# Antibody recognition of a Levilactobacillus ADP-ribosylglycohydrolase

Target, ADP-ribosylglycohydrolase from Levilactobacillus (possibly a single domain): MATPNDDAQTYIRIYAGADGETHVDSNMAPGQTPSAMIIAALALMEHQDGHDLDRADFLQICQTLWDYHQARKDGNPE

Starting Fv, heavy (HC) and light (LC) chains each numbered sequentially: VH: EVQLQQSGPELVKPGASVKMSCKASGYDLTKYYTHWVKQKPGQGLEWIGYIRQDLGIIKYNEKFKGKATLTSDKSSSTAYMELSSLTSEDSAVYYCARISGLGYWGQGTLVTVSA VL: DIVMTQSPATLSVTPGDRVSLSCRASQSILLYLHWYRQKSHESPRLLIKYANALVSGIPSRFSGSGSGSDFTLSINSVEPEDVGVYYCQNTVNPPYTFGSGTKLEIK

Here is the predicted structure of the unmutated complex.
Amino acid sequence: MATPNDDAQTYIRIYAGADGETHVDSNMAPGQTPSAMIIAALALMEHQDGHDLDRADFLQICQTLWDYHQARKDGNPE
Amino acid sequence: EVQLQQSGPELVKPGASVKMSCKASGYDLTKYYTHWVKQKPGQGLEWIGYIRQDLGIIKYNEKFKGKATLTSDKSSSTAYMELSSLTSEDSAVYYCARISGLGYWGQGTLVTVSA
Amino acid sequence: DIVMTQSPATLSVTPGDRVSLSCRASQSILLYLHWYRQKSHESPRLLIKYANALVSGIPSRFSGSGSGSDFTLSINSVEPEDVGVYYCQNTVNPPYTFGSGTKLEIK
């Protein structure tokens, strides 16, 4: 269930901090934020100019992004 | 089932205009982007622009603004491209395409501009 | 405009060879790259969408890799019907520019 402030404007803000890392700020409940970001990405991709994105395209793109994300974690010099 | 059928070859004089068609079967053309691509004989592919009528979107490669005009008609499920002020540089095969799914290309329309 | 640079311009191979075709974008296009093959006197045929998504009906010997600005189309065992010109295309933002192509020949 949303917080008492859901009747106000709901937001998710994504930005690059001074550290070069991606940061997310939102007034949504933390457990719901990842799903909301995926829904927003779907909406943006469905309206991407010149692209007739279908379900198979989206799932393949997600697979690619997952693999990239895992490679970054495995390759991170610590 | 999805097919794009283009109009036949055109032999035209310099300075004239030509309007070619791209008829879609198996889907509602106005709900998808229709891309147009130029290919001069023995040369590569050049993106002209796209149109999606249900969203009111038309976009042109800057090189083709003023040369190409894209339209479409829902009732006939047909996209059109008109080329104006033809010169020998416009002699090419012109393709229409829908890139979604399996990628669907028309067979091409040959335009020959002859003095 | 994003310039797409393909190499080599021509590749002559023997059936059964593994080949790799290079496509480089002048700036990052993330994963927004399509690959096509055009056989003589035919329309282009879409092989791969979004860098690595093999289109249904395309033989599994074809694969795509890369992201950002450096992309590769691989054919793990070239067959005679693979003769043609291969084009990469930027699909990140208009204009959706094509590379100049790599001509694949069988010797």

All structures and binding effects described here were computed, and none was measured in the laboratory.

## Variant 1

HC Y33H/Y50H replaced tyrosines in CDR-H1 and CDR-H2 that lay against the target's D49–D52 loop. Following these edits, the target was predicted to be bound better than by the starting design, and both were kept. Each histidine hydrogen-bonded to the target's G50 backbone, and HC H33 added a bond to D52. Compact polar rings probably suited this acidic loop.

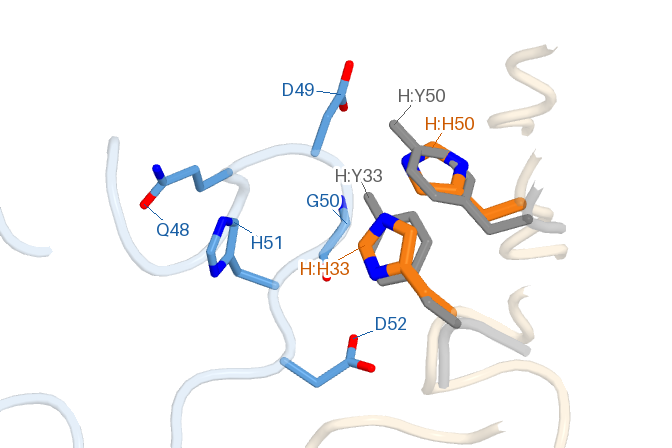
HC Y33H/Y50H beside target Q48–D52, with old side chains gray, new ones orange and target residues blue. Throughout, dashed lines are the polar contacts of just the one model drawn; the text goes by what most predictions agree on, which may be fewer bonds.

## Variant 2

HC Y32E/K59E and LC Y96R altered residues touching target D52, D49 and D49/G50, respectively. They pushed predicted binding downward from the best design so far. Neither glutamate made steady contact, and the HC K59 salt bridge disappeared, although LC R96 still bonded to the target's D49 backbone. The acidic loop plausibly disfavored added negative charge.

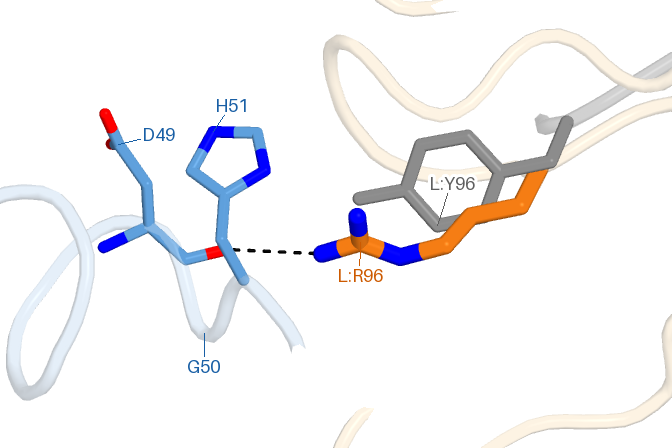
LC Y96R near target D49, G50 and H51.

## Variant 3

LC N52G/T91I/V92L changed a CDR-L2 hydrogen-bond partner of target T64, a CDR-L3 residue bonded through its backbone to H51, and its uninvolved neighbor. The modelled result was a loss of binding. LC I91 added packing against target H51, but glycine gave up T64 and the salt bridge to D49 vanished, perhaps outweighing that gain.

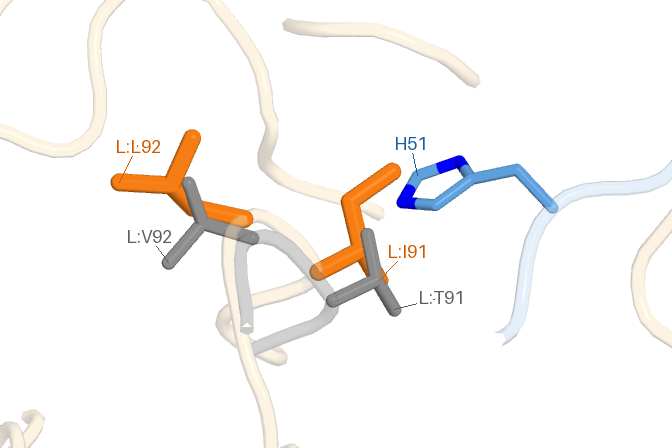
LC T91I/V92L near target H51.

## Variant 4

LC L30I/L31I/T91R revisited the H51 contact and changed two CDR-L1 leucines, the first without a steady partner and the second resting on target I61, T64 and L65. The predicted affinity exceeded that of the best design so far, and all three edits were carried forward. LC I30 reached target Y68, I31 preserved the helix contacts, and R91 packed on H51 while bonding to the G50 backbone. Wider hydrophobic coverage and a cation beside the acidic loop may both have helped.

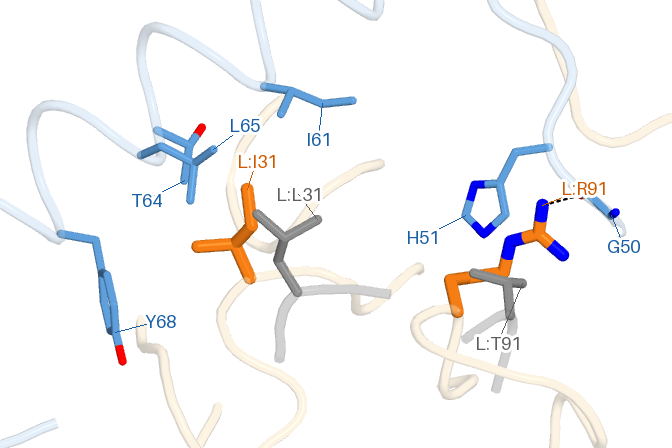
LC L31I/T91R with target G50, H51, I61, T64, L65 and Y68.

## Variant 5

HC H33K and LC Y50H/P94G replaced a histidine bonded to target Q48, G50 and D52, a tyrosine covering D57 and I61, and a proline grazing D49. Carrying them, the binder formed a weaker modelled interaction than the best design so far. The lysine lost the bonds to target G50 and D52, and LC H50 retained only I61. Positive charge seemed a poor substitute for the histidine's geometry.

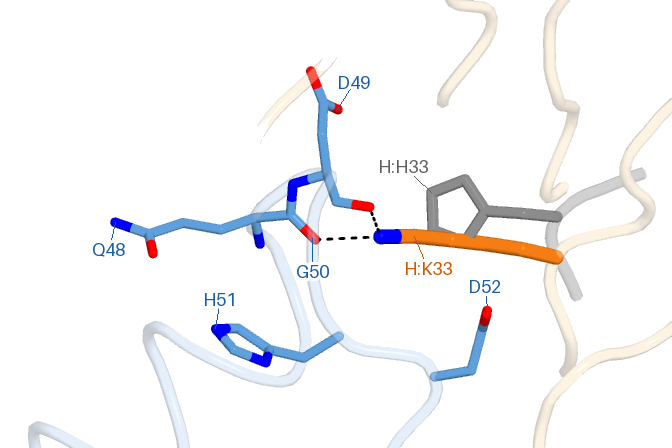
HC H33K beside target Q48–D52.

## Variant 6

HC H50Y/G101K and LC Y96Q changed two rings contacting target D49 and G50, plus a CDR-H3 glycine near D57. The computed change in binding was a decrease. HC Y50 still bonded to the G50 backbone and the lysine scarcely reached the target, but LC Q96 lost the tyrosine's contacts with G50 and H51. HC H35 also released G50, suggesting a looser hold on the loop.

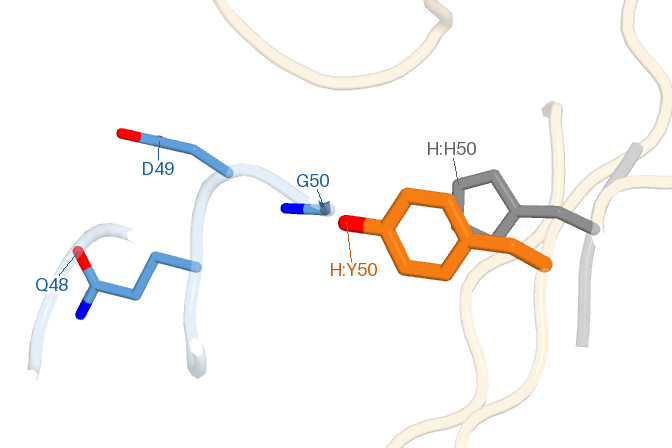
HC H50Y near target Q48, D49 and G50.

## Variant 7

HC S100R and LC I31L/N52L altered a CDR-H3 serine bonded to target D52 and two residues contacting the helix around T64. The target was predicted to be bound far worse than by the best design so far. No reliable binding arrangement emerged, so contacts could not explain the decline.

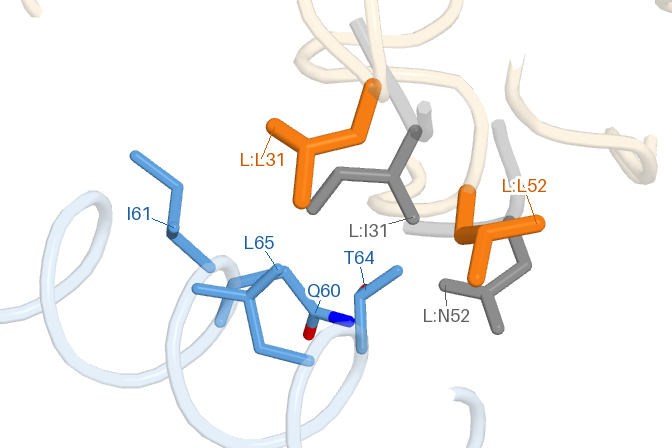
LC I31L/N52L with target Q60, I61, T64 and L65.

## Variant 8

HC H33Y/G101P and LC Y96W replaced two rings hydrogen-bonded to the target loop and the glycine near D57. Together they drove predicted binding down. HC Y33 kept only its backbone bond to target D52, while LC W96 packed without bonding to D49 or H51. The larger rings apparently filled space at the expense of polar contacts.

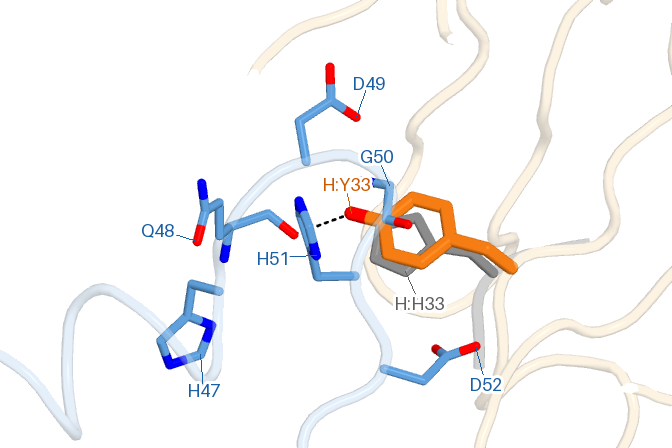
HC H33Y beside target H47–D52.

## Variant 9

HC R52S/L55G shortened CDR-H2 residues that bonded to the target's E46 backbone and packed on H47. The expected consequence was weaker binding than with the best design so far. Neither replacement held a steady contact, probably for lack of reach, and the salt bridge to target D49 also disappeared.

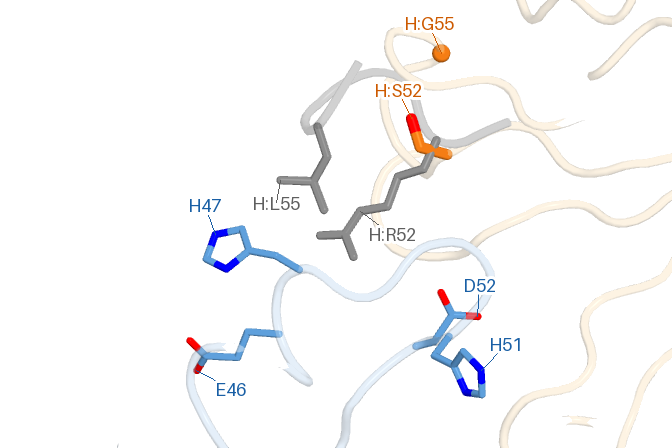
HC R52S/L55G with target E46, H47, H51 and D52.

## Variant 10

HC H33F/H50Y/I57L changed both introduced histidines and an isoleucine resting on target D49. The predicted affinity trailed that of the best design so far. Both new rings packed against the loop but lost their bonds to the target's G50 backbone, and HC L57 left D49. Packing alone seemed insufficient here.

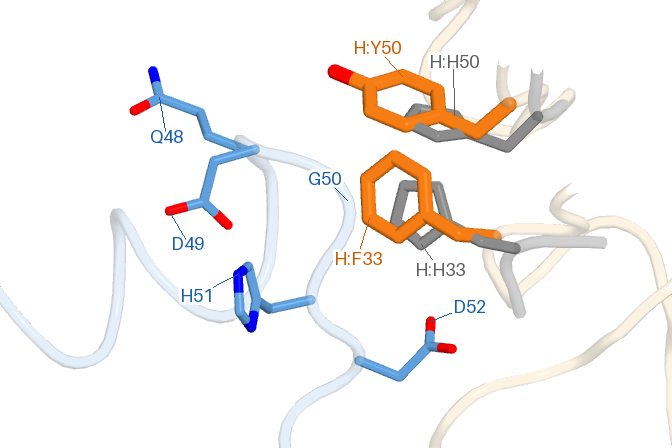
HC H33F/H50Y beside target Q48–D52.

## Variant 11

HC Y32S/G103H and LC V92I altered a tyrosine lying on target D52, a noncontacting CDR-H3 glycine, and a valine brushing Q48 and H51. With these edits, the modelled interaction was stronger than that of the best design so far, and they were retained. The new residues made little or no contact. However, HC R52 regained a salt bridge with target D52 and HC G101 formed a backbone bond to D57, suggesting an indirect benefit.

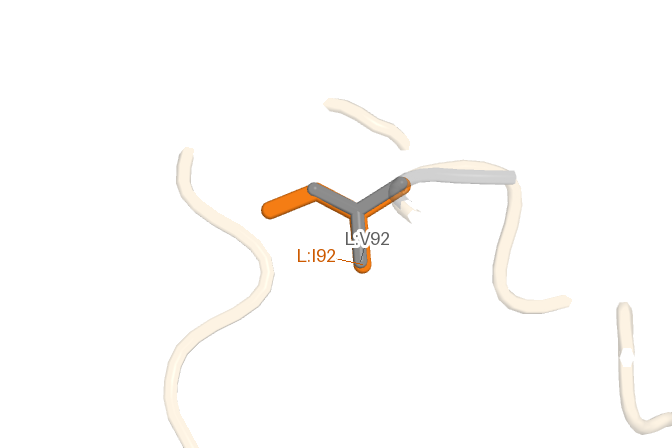
Close-up of LC V92I, with no target residue near enough to be drawn.

## Variant 12

HC K59R/I99L and LC A51I changed the lysine paired with target D49 and two residues without steady contacts. Predicted binding increased, and this became the best design so far. Arginine preserved the salt bridge, HC H50 gained a bond to target D49, and LC Y32 packed on I61, although LC N52 released T64. The other new side chains had little or no contact, leaving each edit's share uncertain.

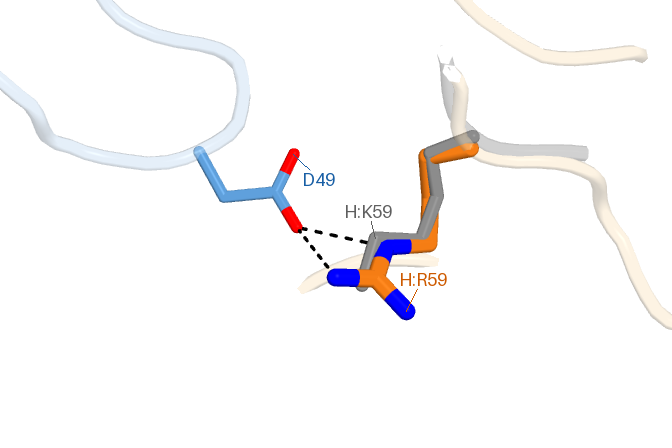
HC K59R beside target D49.

## Variant 13

LC I30Q/I31V/Y50F changed three residues covering the target helix from D57 to Y68. Following these edits, the target was expected to be bound far less well than by the best design so far. LC F50 kept the tyrosine's contacts and added others, but Q30 left target Y68 and V31 lost I61. Reduced hydrophobic coverage by CDR-L1 was a likely cause.

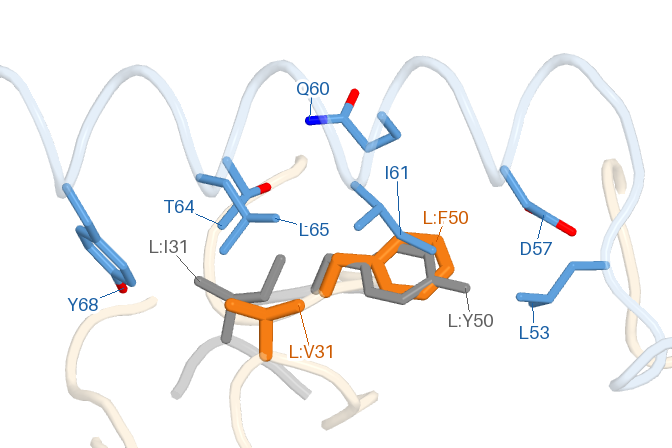
LC Y50F/I31V with target L53, D57, Q60, I61, T64, L65 and Y68.

## Variant 14

HC R59E and LC I31V/Y96P replaced the salt-bridge partner of target D49, the isoleucine spanning I61 to Y68, and the tyrosine bonded to D49 and H51. They sent predicted binding sharply downward. Glutamate placed a like charge beside target D49, valine again missed I61, and proline made no steady contact. Any of these could have contributed.

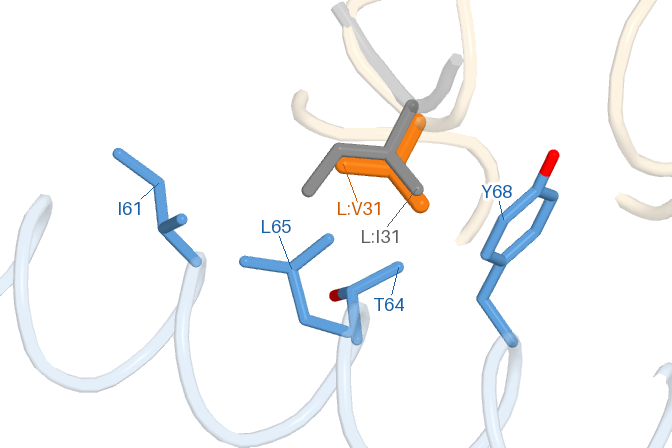
LC I31V with target I61, T64, L65 and Y68.

## Variant 15

HC S32N and LC I30Y/I31V altered a serine grazing target D52 and both isoleucines touching Y68. The modelled result was a large loss of binding. HC N32 packed on target D52 and LC Y30 on Y68, but V31 retained only T64 and L65. Every variant with this valine lost I61 and fell steeply, implicating the shorter side chain, though it was never tested alone.

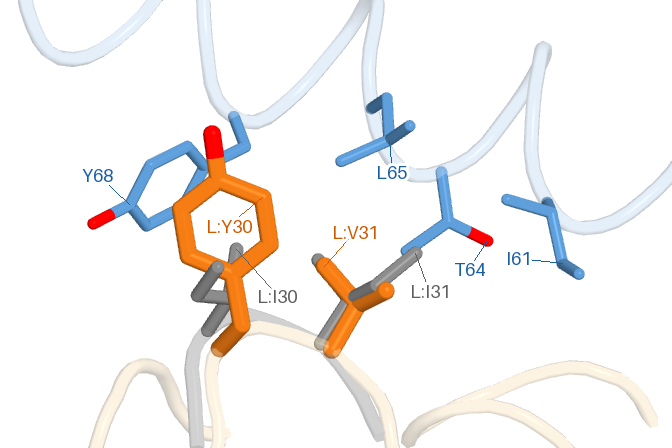
LC I31V/I30Y with target I61, T64, L65 and Y68.

## Variant 16

HC L55Q and LC Y50H/Y96L changed the leucine on target H47, the tyrosine across D57, Q60 and I61, and the tyrosine holding D49–H51. The predicted affinity fell far below that of the best design so far. HC Q55 gained bonds to target E46 and H47, and LC H50 bonded to Q60 but left D57. LC L96 merely brushed G50, so the new bonds probably could not offset a weakened hold on the loop.

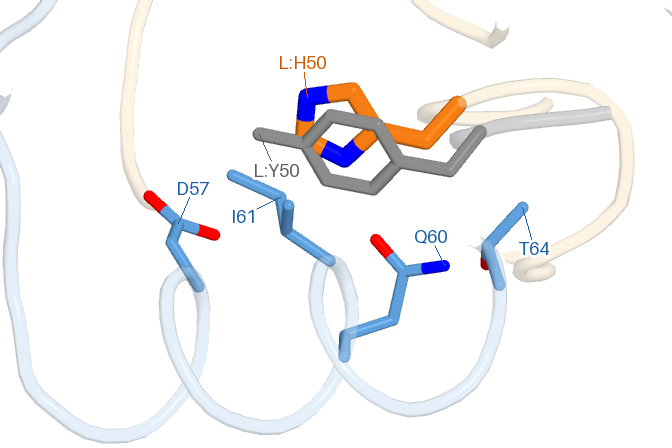
LC Y50H with target D57, Q60, I61 and T64.

## The final design

Variant 12 was the overall best, combining the edits of variants 1, 4, 11 and 12. It had a confidently modelled interface and was predicted to bind far better than the starting design.

Final sequence: VH: EVQLQQSGPELVKPGASVKMSCKASGYDLTKSHTHWVKQKPGQGLEWIGHIRQDLGIIRYNEKFKGKATLTSDKSSSTAYMELSSLTSEDSAVYYCARLSGLHYWGQGTLVTVSA VL: DIVMTQSPATLSVTPGDRVSLSCRASQSIIIYLHWYRQKSHESPRLLIKYINALVSGIPSRFSGSGSGSDFTLSINSVEPEDVGVYYCQNRINPPYTFGSGTKLEIK

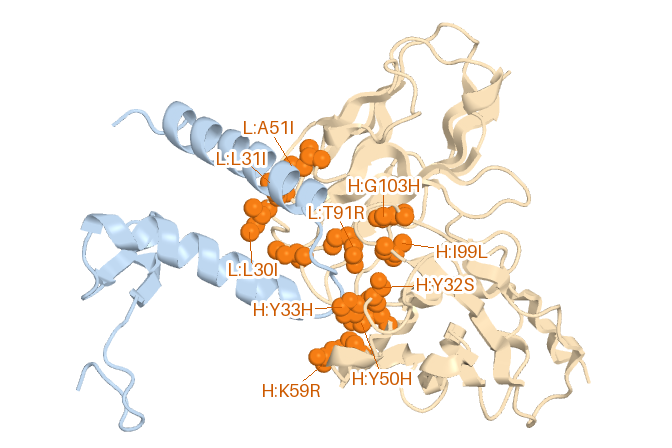
The final complex, with the target pale blue, the binder pale orange and side chains differing from the start as orange spheres.

## What the target wants from a binder

At the target's acidic D49–D52 loop, the predictions favored well-placed hydrogen bonds and positive charge. Histidines at HC 33, 35 and 50 and arginine at LC 91 converged on the G50 backbone. HC R52 and R59 paired with D52 and D49, HC S100 held D52, and LC Y96 combined packing with bonds to D49 and H51. Just before the loop, HC L55 covered H47.

Along the target's D57–Y68 helix, they favored hydrophobic coverage from isoleucines at LC 30 and 31 and tyrosines at LC 32 and 50, with LC K49 pairing with D57.

The predictions disfavored designs with glutamate facing the acidic loop, replacements for HC H33, HC H50 or LC Y96, valine at LC 31, or shortened side chains at HC 52 and 55. Because edits always came in groups, these preferences are inferences from recurring patterns and modelled contacts.